Biochemist: The target is Activator of Hsp90 ATPase homologue 1/2-like C-terminal domain-containing protein, from Planctomycetia.

Target sequence: MNSSEVSPARCIQFDVAIPIEAPPERVWQALTLETNAWWLAEFRMVSADSTVTFDLSPGGQGLIETSLDGSFLQWYAVQAYFPQSKKIYLAGYLAADYGGPSTNLLILSVVVTDHGSELQLVDSHHGSVDEKTIASIQEGWQQLFGDGLKRYVEGLC

Starting minibinder: SPDEDRLELSEFFAALFEMRDVFRELYKALRAAEEAGDEEGVERAERRLERLSQLHRELHEQQDREVVAAFFAFLGQ

This is the structural model for those sequences.
């Protein structure tokens, strides 16, 4: 009856910083309003022709991938949104199939730099996670935002 | 038969994650070629990324072992 798997729980946090040679307002617009245009094909988990949108409304759908057949994946719910500070707090989950079970808080910020902007991610995971999974997630964010958002904004895609 | 060739969901997700890793390596190759001014390297990486994108679409649309076999053949190139 009470067949259970017991594993140690951990709290692991890492940062990612992606310099982008564009004004912070442009990066912010692309990040929040043009999400589908730069979201990489290999990060589309619902269908090849899915749509990824960033619904930042209170109680809205969050960062969500949808398909015409009704399938969807909510990548993150939006916990907090501060457009004047260009900061978004995201809450999500990893099922056991994806390297969890764990919960996840992701903070996205866009700051000004001498050469344009920097997208900053602070990503923390709580629960059943290990260093290999965290490294894979960290490389994934470099790929999605560095090869996706950055190249899109800089006109290289 | 099509039913014999259909992937289980776990096999499908494993293939998707493997493709994501290969995309990442090809993008690293593209960036390196761009920084080096290696125009042939850029064209080669772009062509491989385009082919992998087609395979990724086919995996979503067909979810069968033929697509996985094509992906492994692509890796051998």
């Amino acid at each position: 009856m009470n067949s259970s798997e017991v594993s140690p729980a951990r709290c692991i946090q890492f940062d990612v910083a992606i310099p982008i040679e564009a004004p912070p307002e442009r990066v912010w617009q692309a990040l929040t309003l043009e999400t589908n245009a730069w979201w990489l094909a290999e990060f589309r988990m619902v269908s090849a022709d899915s749509t990824v949108t960033f619904d930042l409304s209170p109680g809205g759908q969050g960062l969500i991938e949808t398909s015409l057949d009704g399938s969807f994946l909510q990548w993150y719910a939006v916990q907090a949104y501060f457009p004047q500070s260009k900061k978004i707090y995201l809450a999500g989950y990893l099922a056991a199939d994806y390297g969890g079970p764990s919960t996840n808080l992701l903070i996205l910020s866009v700051v000004v730099t001498d050469h344009g902007s920097e997208l900053q991610l602070v990503d923390s995971h709580h629960g059943s996670v290990d260093e290999k999974t965290i490294a894979s997630i960290q490389e994934g964010w470099q790929q999605l935002f560095g090869d996706g958002l950055k190249r899109y904004v800089e006109g290289l895609c | 038969s099509p039913d014999e060739d259909r992937l289980e969901l776990s096999e499908f997700f494993a293939a998707l994650f493997e493709m994501r890793d290969v995309f990442r390596e090809l993008y690293k190759a593209l960036r390196a070629a761009e920084e080096a001014g290696d125009e042939e390297g850029v064209e080669r990486a772009e062509r491989r990324l385009e082919r992998l994108s087609q395979l990724h679409r086919e995996l979503h649309e067909q979810q069968d072992r033929e697509v996985v076999a094509a992906f492994f053949a692509f890796l051998g190139q």

Structural biologist: All structures and binding effects here are computed, and none has been tested experimentally.

Biochemist: Is the mutant with phenylalanine 13 to tyrosine and leucine 16 to glycine going to bind worse?

Structural biologist: Yes, much worse, by prediction. In the binder's first helix, Phe13 rests against target Tyr98 and Leu16 against target Met45. The mutant has no reliable placement, perhaps because glycine removes a nonpolar contact and loosens the helix.

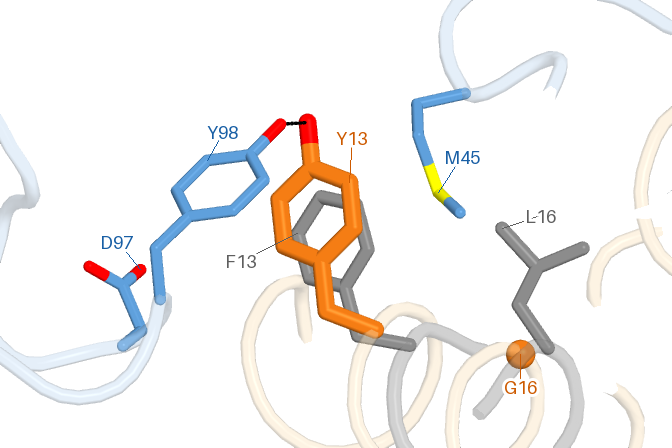
Phenylalanine 13 to tyrosine and leucine 16 to glycine near target Met45 and Tyr98, with old side chains gray, new ones orange and target residues blue. Each close-up shows one of several predicted models, with close polar atoms joined by dashes; the text follows the consensus of the predictions, so the two can differ.

Biochemist: Are aspartate 5 to asparagine and tyrosine 27 to lysine bad news?

Structural biologist: No, predicted binding rises greatly, and this becomes the parent sequence. Binder Tyr27, in the first helix, only leans on target Asp147, whereas lysine forms salt bridges with target Glu42 and Asp147. That charge pairing is the likelier cause, since binder position 5, in a loop, makes no lasting contact.

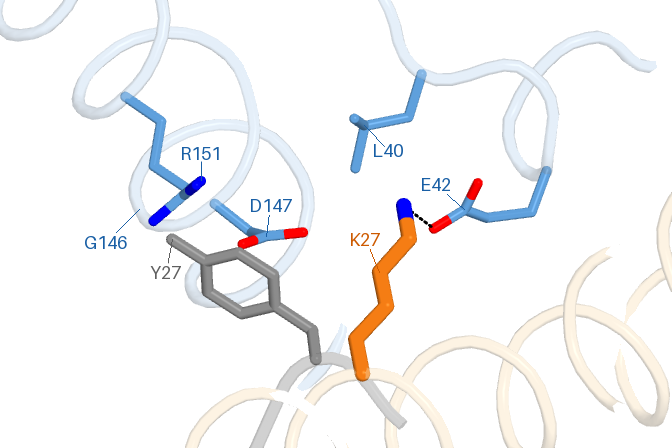
Tyrosine 27 to lysine, with target Glu42 and Asp147.

Biochemist: How would binding shift with arginine 20 to glutamate and phenylalanine 23 to methionine?

Structural biologist: It would likely weaken sharply. In the first helix, binder Arg20 lies against target Glu42 and Phe43, and binder Phe23 also touches that glutamate. The mutant cannot be placed with confidence; a new negative charge beside target Glu42 may be repelled.

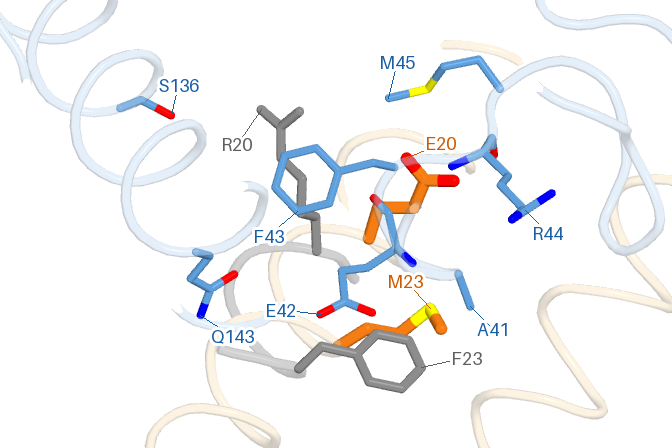
Arginine 20 to glutamate and phenylalanine 23 to methionine, near target Glu42 and Phe43.

Biochemist: Will lysine 27 to tyrosine with histidine 60 to arginine bind worse?

Structural biologist: Yes, far worse in the prediction, with no dependable bound arrangement. Binder Lys27's salt bridges go. So does second-helix His60, which hydrogen-bonds to target Arg44's backbone and nestles against target Met45, Ser47 and Ala48, where arginine may be too long.

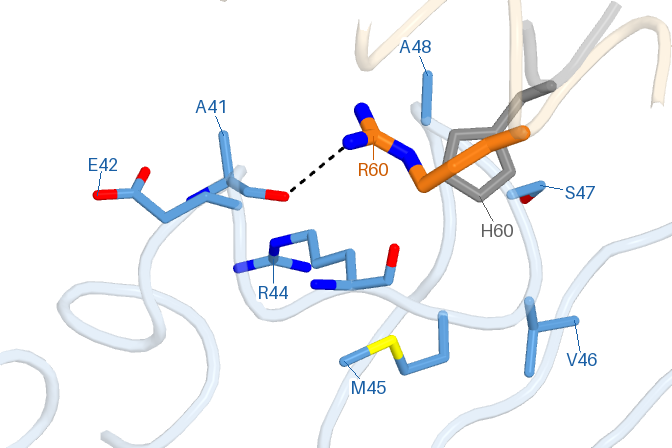
Histidine 60 to arginine, beside target Arg44, Met45, Ser47 and Ala48.

Biochemist: Do serine 10 to asparagine and arginine 20 to tyrosine spell trouble?

Structural biologist: Yes, modeled binding suffers badly. Binder position 10 just grazes target Asp97 either way. Binder Tyr20 hydrogen-bonds to the backbone of target Ser136 and Gly140 but leaves target Glu42 and Gln143, while binder Lys27 loses target Asp147. The new bonds apparently don't compensate.

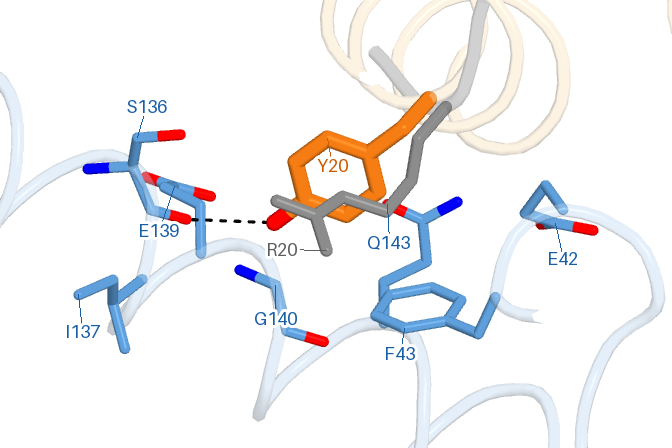
Arginine 20 to tyrosine, among target Glu42, Phe43, Ser136 and Gly140.

Biochemist: What happens with arginine 31 to leucine and histidine 56 to valine?

Structural biologist: Binding would probably fall steeply. Binder Arg31, in the first helix, pairs with target Asp147 and touches target Arg151 despite their like charges. Binder His56, in the second, hydrogen-bonds to target Ala41's backbone and touches target Glu42. Neither shorter, nonpolar replacement keeps a stable contact.

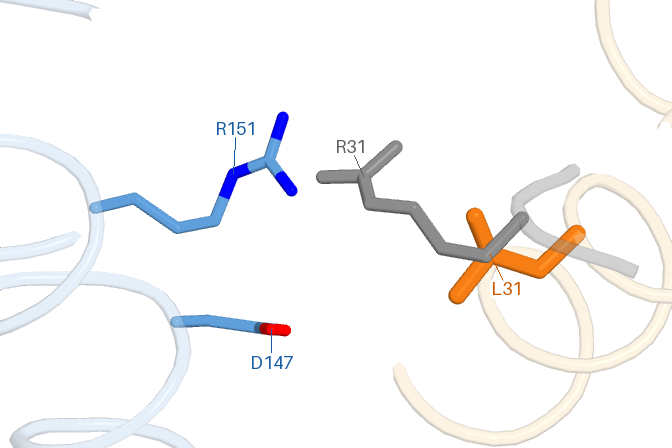
Arginine 31 to leucine, with target Asp147 and Arg151.

Biochemist: Is binding going to be worse with phenylalanine 17 to tyrosine and arginine 24 to glutamine?

Structural biologist: Yes, it is predicted to be much worse. In the first helix, binder Tyr17 keeps target Met45 and Tyr98, adding a hydrogen bond to the latter's backbone. But neutral Gln24 gives up the salt bridge to target Glu139 and hydrogen bond to target Gln143. Binder Arg20 and His56 also lose hydrogen bonds.

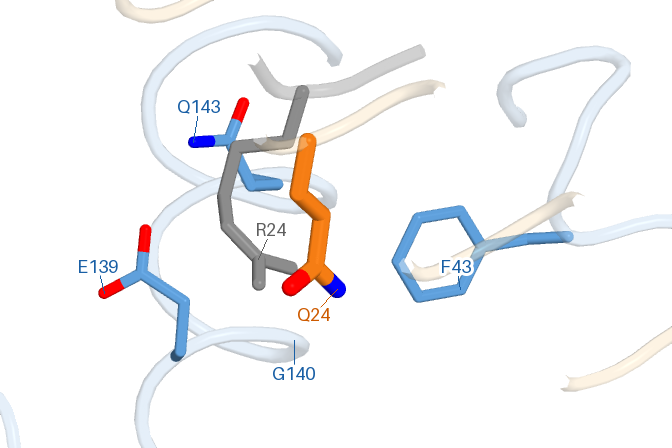
Arginine 24 to glutamine, facing target Glu139 and Gln143.

Biochemist: Is phenylalanine 17 to tyrosine with arginine 31 to methionine bad news?

Structural biologist: Yes, expected binding suffers. This time binder Tyr17 keeps target Met45 but loses Tyr98, while binder Met31 abandons target Asp147 and Arg151. Either loss could matter.

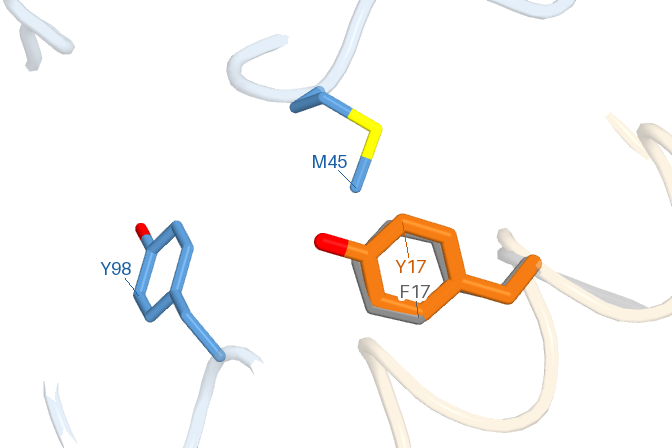
Phenylalanine 17 to tyrosine, with target Met45 and Tyr98.

Biochemist: How would binding respond to phenylalanine 13 to histidine and arginine 24 to glutamate?

Structural biologist: It would likely weaken greatly. Binder His13 hydrogen-bonds to target Tyr98 but loses the parent's contact with target Met45. Binder Glu24 puts negative charge beside target Glu139, plausibly turning attraction into repulsion.

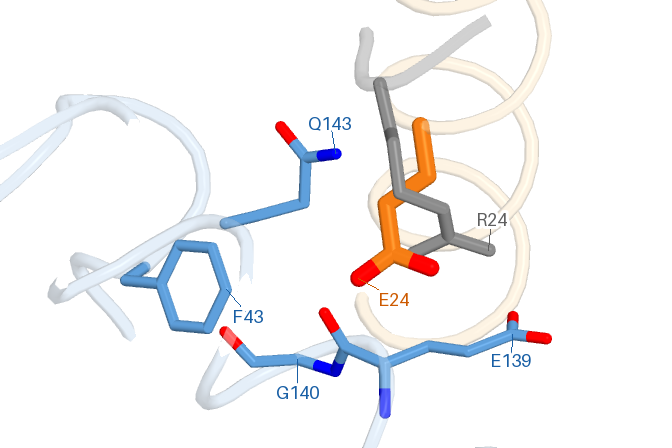
Arginine 24 to glutamate, near target Glu139 and Gln143.

Biochemist: Will the mutant with phenylalanine 17 to histidine and aspartate 21 to proline bind worse?

Structural biologist: No, better by prediction, making it the parent sequence. Binder His17 keeps only target Met45, and Pro21 brushes target Gln143. Binder Arg20 gains a hydrogen bond to target Glu42's backbone, and binder Arg24 switches from target Glu139 to Asp147, which binder Lys27 releases. Proline usually strains helices, but removing an acid near this acidic surface may help.

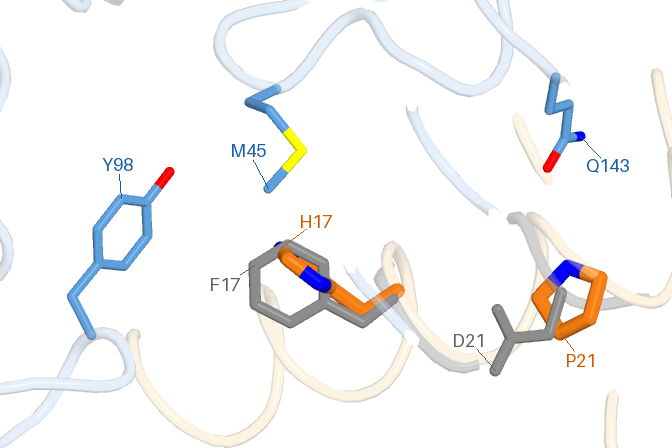
Phenylalanine 17 to histidine and aspartate 21 to proline, near target Met45, Tyr98 and Gln143.

Biochemist: Do histidine 17 to phenylalanine and arginine 20 to lysine hurt?

Structural biologist: Yes, computed binding drops. Binder Phe17 regains target Tyr98, but Lys20 lacks arginine's hydrogen bond to target Glu42's backbone, and binder Arg24 loses its salt bridge to target Asp147. Positive charge alone may not suffice at position 20.

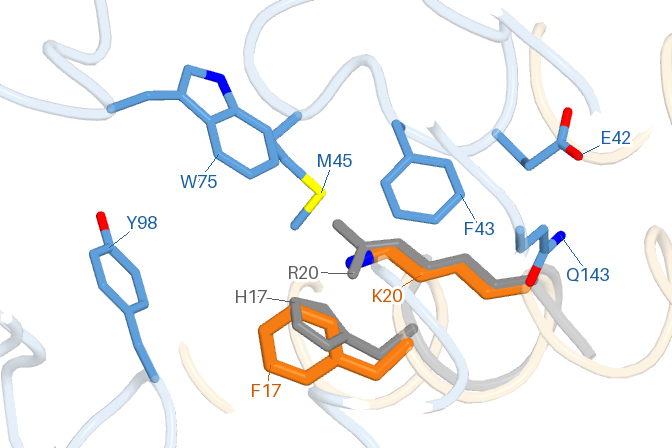
Arginine 20 to lysine and histidine 17 to phenylalanine, with target Glu42, Phe43 and Tyr98.

Biochemist: Where would histidine 56 to methionine and arginine 57 to isoleucine take binding?

Structural biologist: Probably down. Binder Met56 touches target Ala41 and Glu42 but cannot supply histidine's hydrogen bond. Its neighbor Ile57 hardly reaches target Ala48, which arginine lies against.

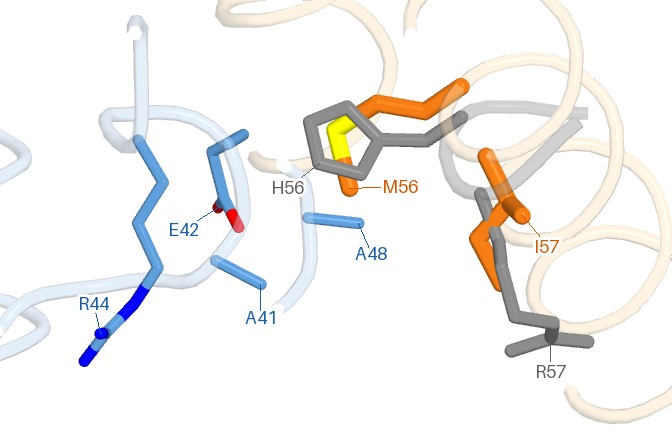
Histidine 56 to methionine and arginine 57 to isoleucine, near target Ala41, Glu42 and Ala48.

Biochemist: Is arginine 24 to serine with histidine 56 to glutamate going to bind worse?

Structural biologist: Yes, the predicted loss is large, and no convincing complex emerges. Binder Ser24 is presumably too short for target Gln143 and Asp147, while binder Glu56 would bring an acid near target Glu42.

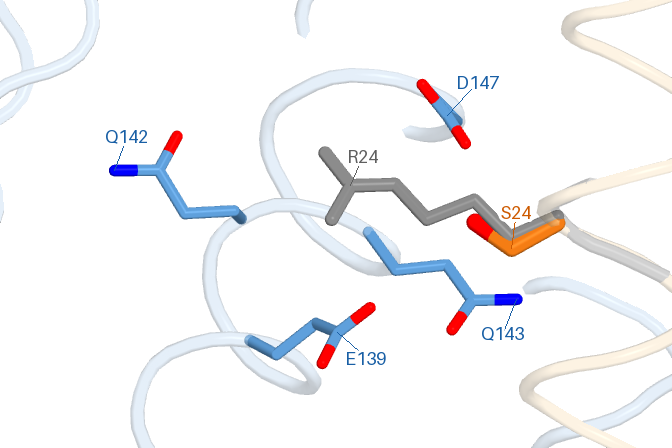
Arginine 24 to serine, overlaid on the parent's pose, with target Gln143 and Asp147.

Biochemist: Are arginine 20 to histidine and histidine 56 to tyrosine bad news?

Structural biologist: Yes, modeled binding suffers heavily. Binder His20 keeps arginine's contacts, Tyr56 moves its backbone hydrogen bond from target Ala41 to Arg44, and binder Arg24 loses target Asp147. Reduced positive charge may contribute, but the contacts don't explain so large a drop.

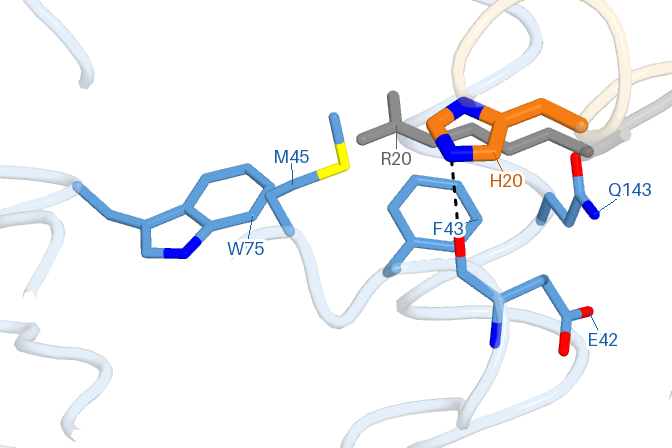
Arginine 20 to histidine, with target Glu42, Phe43 and Gln143.

Biochemist: How would binding change with arginine 20 to tryptophan and arginine 31 to glutamine?

Structural biologist: It would likely weaken a great deal. Binder Trp20 keeps the hydrogen bonds but lies against target Phe43 and Gly140, leaving Glu42's side. Binder Gln31 loses target Asp147 and Arg151. Both edits remove positive charge facing target acids, a plausible cost.

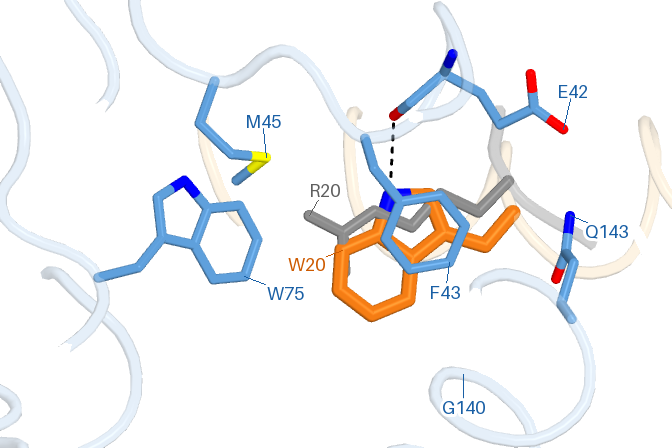
Arginine 20 to tryptophan, among target Glu42, Phe43 and Gly140.

Biochemist: Will histidine 17 to isoleucine with glutamate 58 to alanine bind worse?

Structural biologist: No, it is predicted to bind better and becomes the parent sequence. Binder Ile17 only skims target Met45 and Ser136, and second-helix position 58 makes no lasting contact. Binder Phe13 gains target Asp97, and binder Arg24 settles against target Asp147. The benefit may be indirect, through helix stability or reduced negative charge.

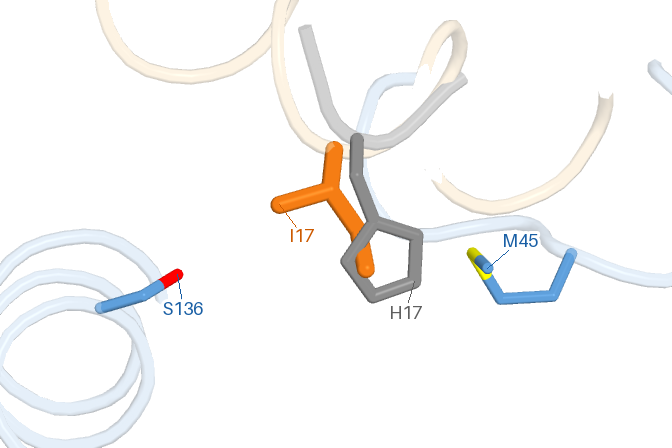
Histidine 17 to isoleucine, near target Met45 and Ser136.

Biochemist: Do arginine 31 to tyrosine and alanine 36 to serine spell trouble?

Structural biologist: No, predicted binding is about unchanged, so the parent sequence stays. Binder Arg31 now lacks its salt bridge and sits against like-charged target Arg151. Tyrosine keeps that contact and adds a hydrogen bond, apparently an even trade. Binder position 36 stays off the interface.

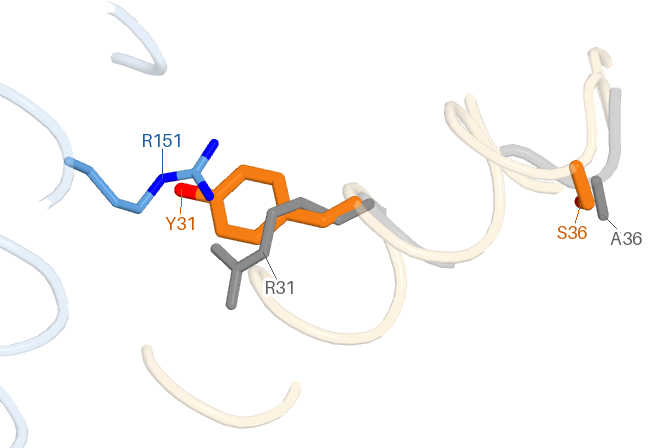
Arginine 31 to tyrosine and alanine 36 to serine, with target Arg151.

Biochemist: How would binding shift with arginine 31 to tyrosine and glutamate 50 to alanine?

Structural biologist: It would probably not shift, and the parent sequence stays. Binder Tyr31 touches target Arg151 and hydrogen-bonds to target Asp147, whose salt bridge passes from binder Arg24 to Lys27. Binder position 50 makes no steady contact.

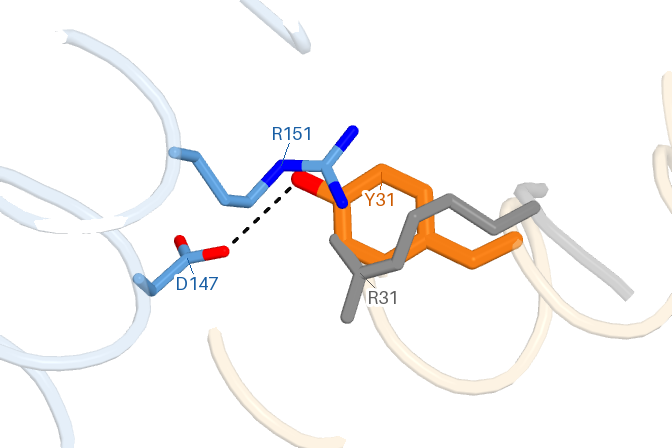
Arginine 31 to tyrosine, with target Asp147 and Arg151.

Biochemist: Which design is best overall?

Structural biologist: The one carrying Asn5, Ile17, Pro21, Lys27 and Ala58. It has a confidently modeled interface and is predicted to bind far better than the start.

Final sequence: SPDENRLELSEFFAALIEMRPVFRELKKALRAAEEAGDEEGVERAERRLERLSQLHRALHEQQDREVVAAFFAFLGQ

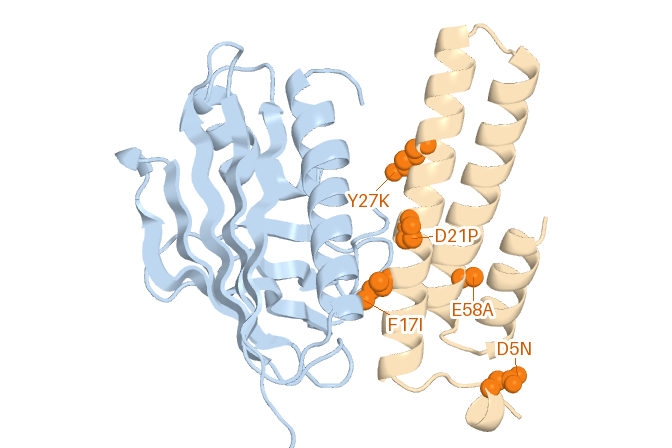
The final complex, with target pale blue, binder pale orange and side chains changed from the start as orange spheres.

Biochemist: What does this target want from a binder?

Structural biologist: Edits come in pairs, so individual preferences are inferences. The predictions favor positive side chains facing target Glu42, Gln143 and Asp147: arginine at binder positions 20 and 24, and lysine at 27. They favor keeping nonpolar binder Phe13 and Leu16 against target Met45, and Phe23 against target Glu42. Binder His56 and His60 suit the target's loop backbone at Ala41 and Arg44, with binder Arg57 reaching target Asp49. Binder position 31 takes arginine or tyrosine beside target Arg151, and position 17 needs no aromatic ring. The predictions argue against acids at binder positions 20, 24 and 56, glycine at 16, and trading Arg20, Arg24 or either interface histidine for extra bulk or nonpolar contact.